# Substitutions in an antibody Fv directed at the TSG101 UEV domain

The target is the UEV domain of human tumor susceptibility gene 101 protein (TSG101).

Target sequence: AVSESQLKKMVSKYKYRDLTVRETVNVITLYKDLKPVLDSYVFNDGSSRELMNLTGTIPVPYRGNTYNIPICLWLLDTYPYNPPICFVKPTSSMTIKTGKHVDANGKIYLPYLHEWKHPQSDLLGLIQVMIVVFGDEPPVFSRP

Starting Fv, with heavy (HC) and light (LC) chains each numbered sequentially: VH: QITLKESGPTLVKPTQTLTLTCTFSGFSLSDPLIVGSWIRQPPGKALEWLASIYSKNDKKYNPSLKSRLTVTKDTSKNQVVLTMTNMDPVDTATYYCARADDLYFDYWGQGTLVTVSS VL: DIQMTQSPSSLSTSVGDRVTITCRASQDVDDDLAWYQQKPGKAPKLLIYDADKLQSGVASRFSGSGSGTDFTFTISSLQPEDVATYFCQQAEDSPYTFGQGTKLEIK

All structures and binding outcomes described here are computational predictions, and none has been measured.

## The light chain near target Ser5, Lys9 and Arg17

LC E92S, in CDR-L3, leaves predicted binding about level with the starting design, which remains the baseline. LC Glu92 packs against and hydrogen-bonds to target Ser5 and forms a salt bridge with target Lys9, whereas serine only grazes this helix. HC Lys56 also loses its hold on target Pro119 and Asp122. New packing, including LC Asp30 against target Lys9, may offset these losses.

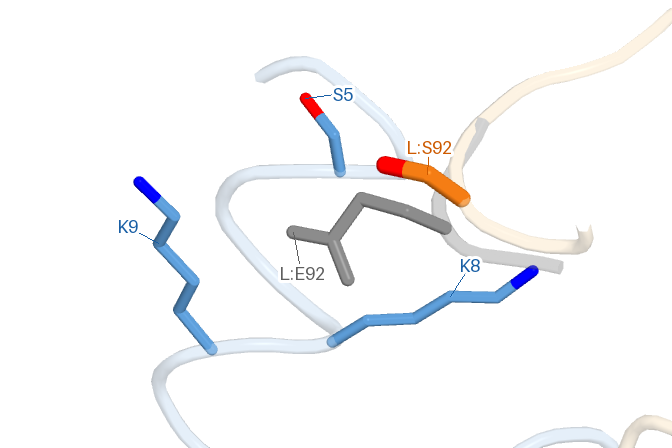
LC E92S beside target Ser5, Lys8 and Lys9, with the old side chain gray, the new one orange and target residues blue. Throughout, dashed lines are the polar contacts of just the one model drawn; the text goes by what most predictions agree on, which may be fewer bonds.

With LC D50Q + LC E92L, predicted affinity falls sharply. In CDR-L2, Gln50 trades the salt bridge to target Arg17 for a hydrogen bond to the backbone of target Ser12. LC Leu92 lies against target Ser5, Lys8 and Lys9 without the polar contacts of glutamate. Removing acidic groups from a basic surface is a plausible cause, although the cost cannot be assigned to either substitution.

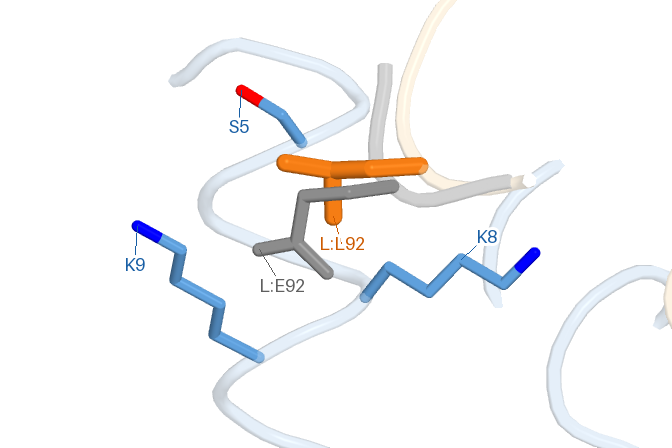
LC E92L with target Ser5, Lys8 and Lys9.

LC E92M underperforms the baseline in silico. Methionine rests on target Ser5 and Lys9, and its backbone hydrogen-bonds to target Lys8, but the glutamate's polar contacts disappear. Since serine also gives those up without penalty, a likelier explanation lies nearby, where the LC Ser94 backbone and LC Tyr96 lose hydrogen bonds to target Glu4.

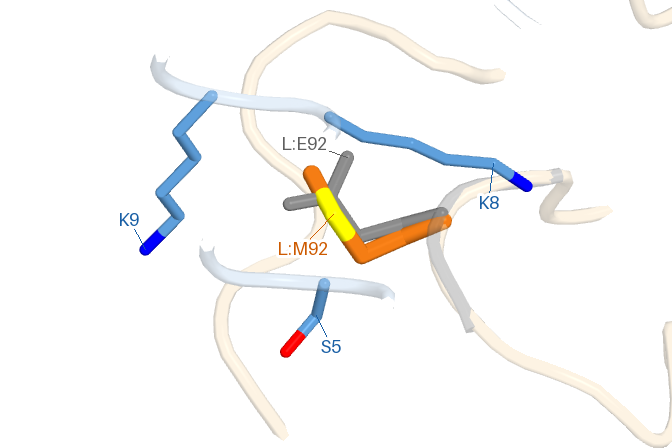
LC E92M with target Ser5, Lys8 and Lys9.

## CDR-H1 and the light-chain loops

HC L33K + LC D32F is slightly superior by the score and becomes the baseline. In CDR-H1, the packing of Leu33 against target Tyr16 and Tyr81 gives way to a hydrogen bond from the Lys33 backbone to Tyr81. In CDR-L1, Phe32 abandons the aspartate's salt bridge with target Arg17 and leans on target Lys8. These exchanges do not reveal which substitution supplies the small gain.

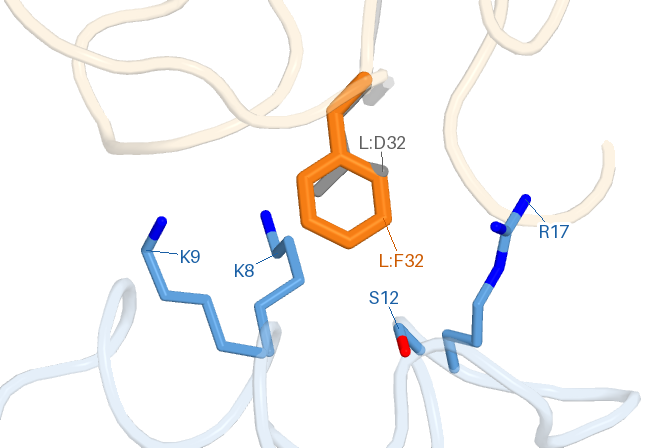
LC D32F among target Lys8, Lys9, Ser12 and Arg17.

Predicted binding is weaker with LC E92Y. In this baseline, LC Glu92 contacts target Ser5 and, through its backbone, target Lys8, with no bridge to Lys9. Tyrosine keeps the same partners. Further away, HC Pro32 moves from target Tyr81 to Leu19 and Arg22, and HC Tyr54 loses its hydrogen bond and packing with target Asp18.

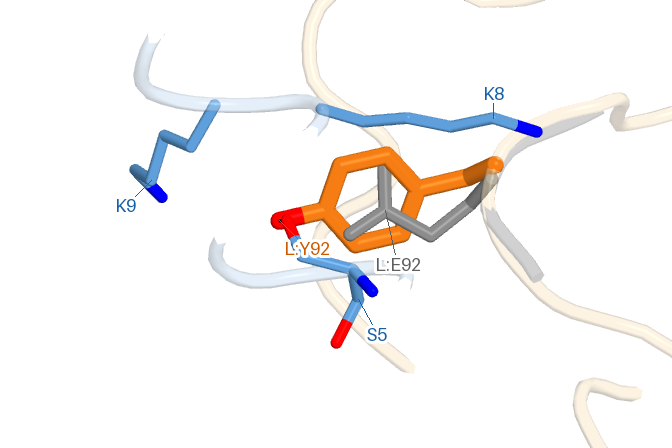
LC E92Y with target Ser5, Lys8 and Lys9.

On the same baseline, LC E92M scores about the same and is not retained. Methionine loses the hydrogen bond to target Ser5 but extends along Ser5, Lys8 and Lys9. The heavy-chain rearrangement seen with tyrosine recurs, so it cannot alone explain that variant's decline. A flexible side chain may simply fit this helix more easily than a rigid ring.

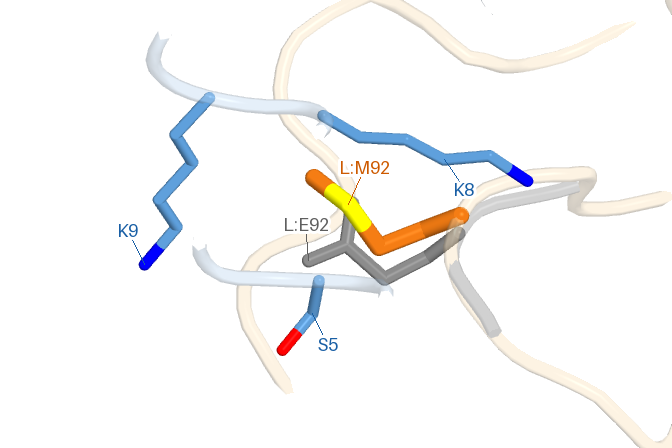
LC E92M beside target Ser5, Lys8 and Lys9.

## CDR-H2 near target Arg22 and Asp122

HC K56L is inferior to the baseline by the score. HC Lys56 forms a salt bridge with target Asp122 and donates a hydrogen bond to the backbone of target Pro119. Leucine can do neither, although it touches a broader patch comprising target Leu19, Glu23, His118, Pro119 and Asp122. Nonpolar packing appears to be a poor replacement for a positive charge on this partly acidic surface.

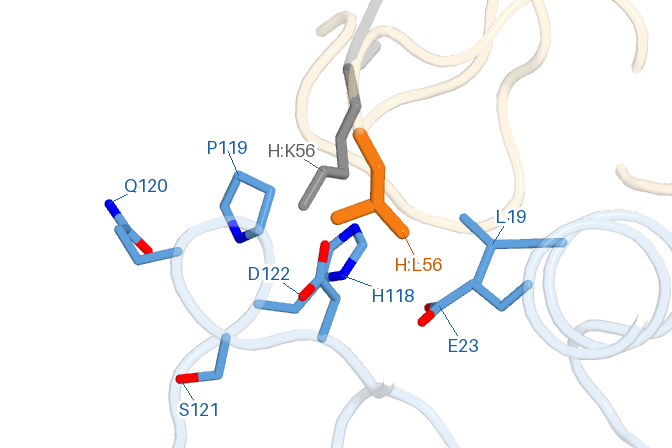
HC K56L among target Leu19, Glu23, His118, Pro119, Gln120, Ser121 and Asp122.

HC D58N lowers predicted affinity. The aspartate pairs with target Arg22 and hydrogen-bonds to target Asn26, while asparagine merely rests against the arginine. Because the side chains are nearly identical in size, the result suggests that the carboxylate matters. A new salt bridge between HC Lys60 and target Asp18 does not make up the difference.

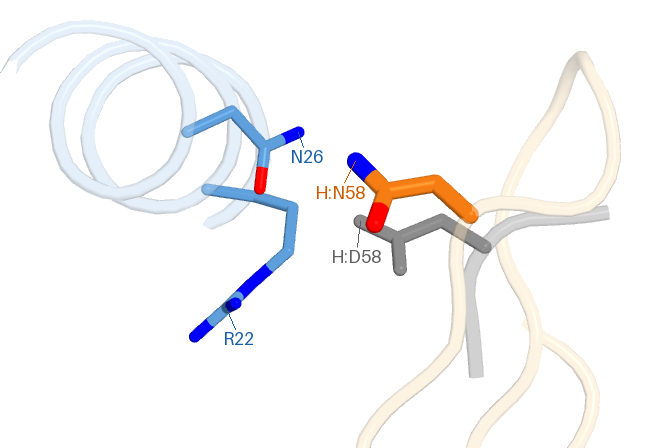
HC D58N with target Arg22 and Asn26.

## CDR-H3 and its neighboring loops

With HC A100K, predicted affinity rises, and the variant becomes the baseline. Alanine at this CDR-H3 position makes no persistent contact with the target, but lysine is long enough to form a salt bridge with target Asp18. No existing contact is lost, and LC Asp30 gains packing against target Lys9. The benefit probably comes from giving a complementary charge to an aspartate already surrounded by HC Tyr54, Asp102 and Leu103.

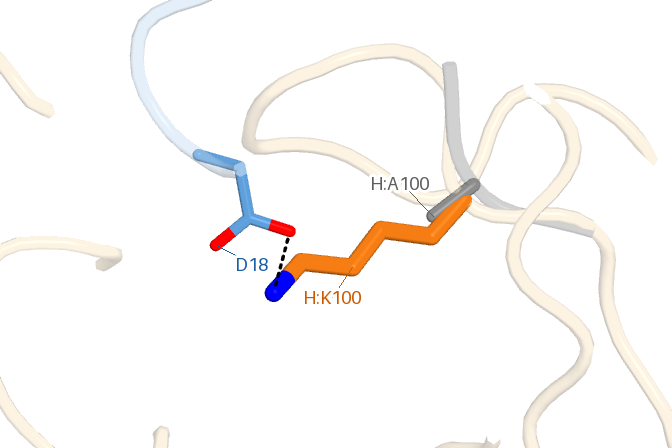
HC A100K with target Asp18.

LC F32A slightly outperforms that baseline in silico and is carried forward. Phenylalanine lies against target Lys8 and Ser12, whereas alanine has no lasting contact. Meanwhile, LC Glu92 regains its salt bridge with target Lys9, and LC Ser94 its hydrogen bonds with target Glu4. Removing the ring may let CDR-L3 settle more favorably against the helix.

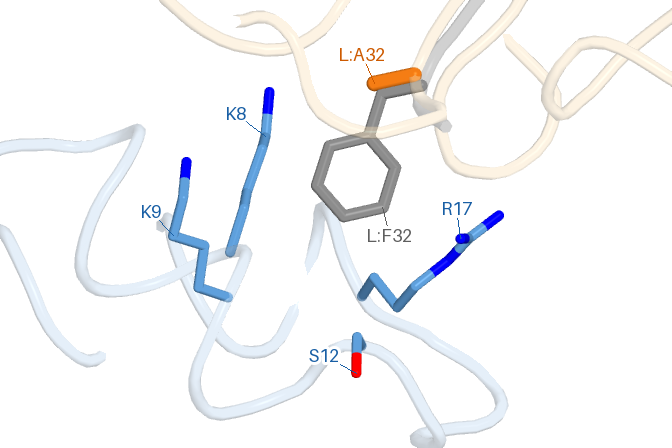
LC F32A among target Lys8, Lys9, Ser12 and Arg17.

HC P32S + LC E92M leaves predicted affinity essentially unchanged, so the baseline stands. HC Ser32 keeps the proline's contact with target Pro119, loses that with His118 and hydrogen-bonds to target Tyr81. LC Met92 replaces polar contacts with packing along target Ser5, Lys8 and Lys9, while LC Asp28 takes over the salt bridge to Lys9, perhaps compensating.

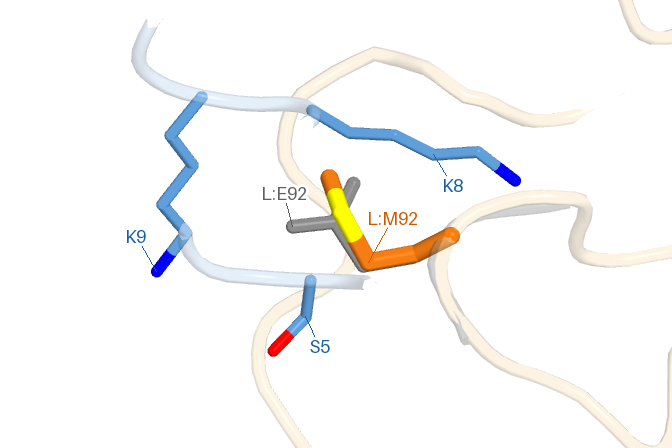
LC E92M alongside target Ser5, Lys8 and Lys9.

For HC D102L + LC E92M, predicted binding is far weaker. No reliable binding arrangement emerges, so the new contacts cannot be interpreted. In the baseline, HC Asp102 forms a salt bridge with target Arg17 and hydrogen-bonds to the backbone of target Arg17 and Asp18, none of which a leucine side chain can do. The milder effects of LC E92M in earlier variants cast suspicion on HC D102L.

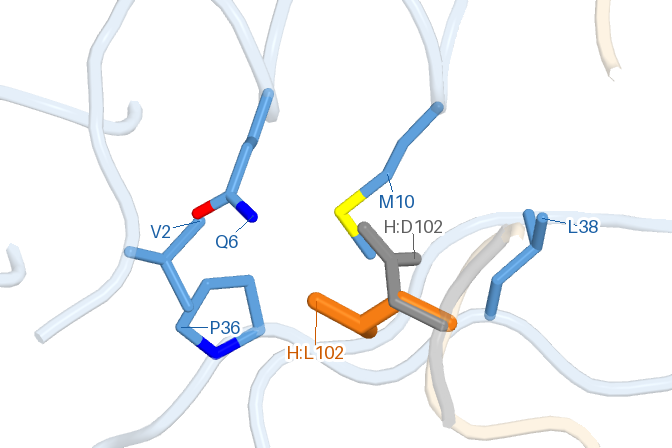
HC D102L, with the old binder laid onto the new pose and target Val2, Gln6, Met10, Pro36 and Leu38 drawn.

LC E92M alone is on a par with this baseline in silico and is not adopted. Methionine again exchanges the glutamate's polar contacts for packing along target Ser5, Lys8 and Lys9, and LC Asp28 again pairs with Lys9. This neutral result points to HC D102L as the main source of the preceding loss, although an effect of the combination is not excluded.

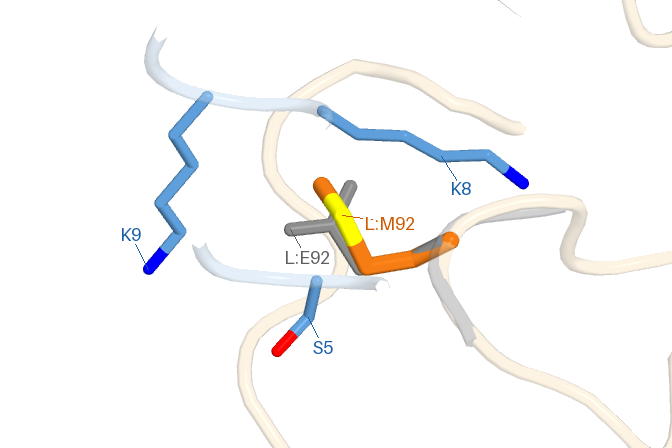
LC E92M next to target Ser5, Lys8 and Lys9.

LC D50Y underperforms in silico. Tyrosine hydrogen-bonds to target Arg17 and packs against it, but cannot reproduce the aspartate's salt bridge. HC Asp102 also loses its bridge to the same arginine. Target Arg17 thus appears to favor a charged partner at LC position 50 over a neutral aromatic one.

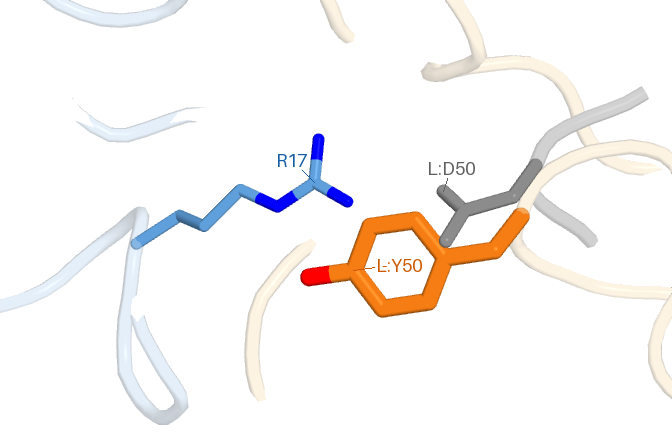
LC D50Y with target Arg17.

## The interface as a whole

The best design overall carries HC L33K + HC A100K + LC D32A relative to the start. Its predicted binding is far stronger, and its interface is modelled with confidence.

Final sequence: VH: QITLKESGPTLVKPTQTLTLTCTFSGFSLSDPKIVGSWIRQPPGKALEWLASIYSKNDKKYNPSLKSRLTVTKDTSKNQVVLTMTNMDPVDTATYYCARKDDLYFDYWGQGTLVTVSS VL: DIQMTQSPSSLSTSVGDRVTITCRASQDVDDALAWYQQKPGKAPKLLIYDADKLQSGVASRFSGSGSGTDFTFTISSLQPEDVATYFCQQAEDSPYTFGQGTKLEIK

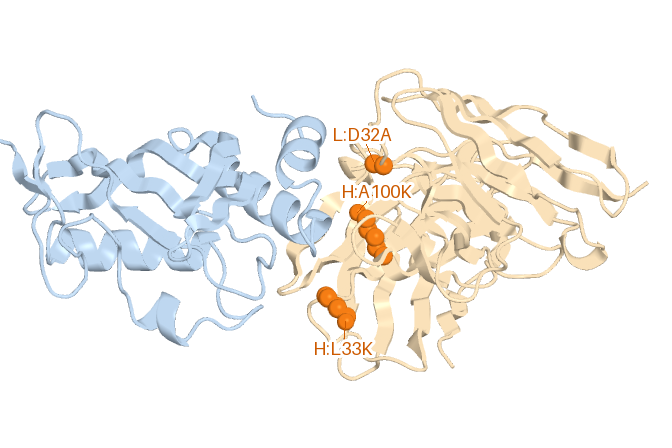
The whole final complex, with the target pale blue, the binder pale orange and side chains that differ from the start as orange spheres.

The predictions favor a binder that matches this target's charges locally. Target Arg17 calls for acidic side chains at HC 102 and LC 50, and target Arg22 for one at HC 58. Lysines at HC 100 and HC 56 complement target Asp18 and Asp122, respectively. HC Tyr54 and Leu103 pack around target Asp18, and LC Ser94 and Tyr96 hydrogen-bond to target Glu4, although no variant tests these positions.

At LC 32, alanine is slightly preferred to phenylalanine, while the separate value of HC Lys33 is unresolved. LC 92 accepts glutamate or, depending on the surrounding sequence, serine or methionine, but tyrosine is disfavored there. Above all, the predictions argue against replacing the central salt bridges with neutral side chains, even when the replacement touches more of the target.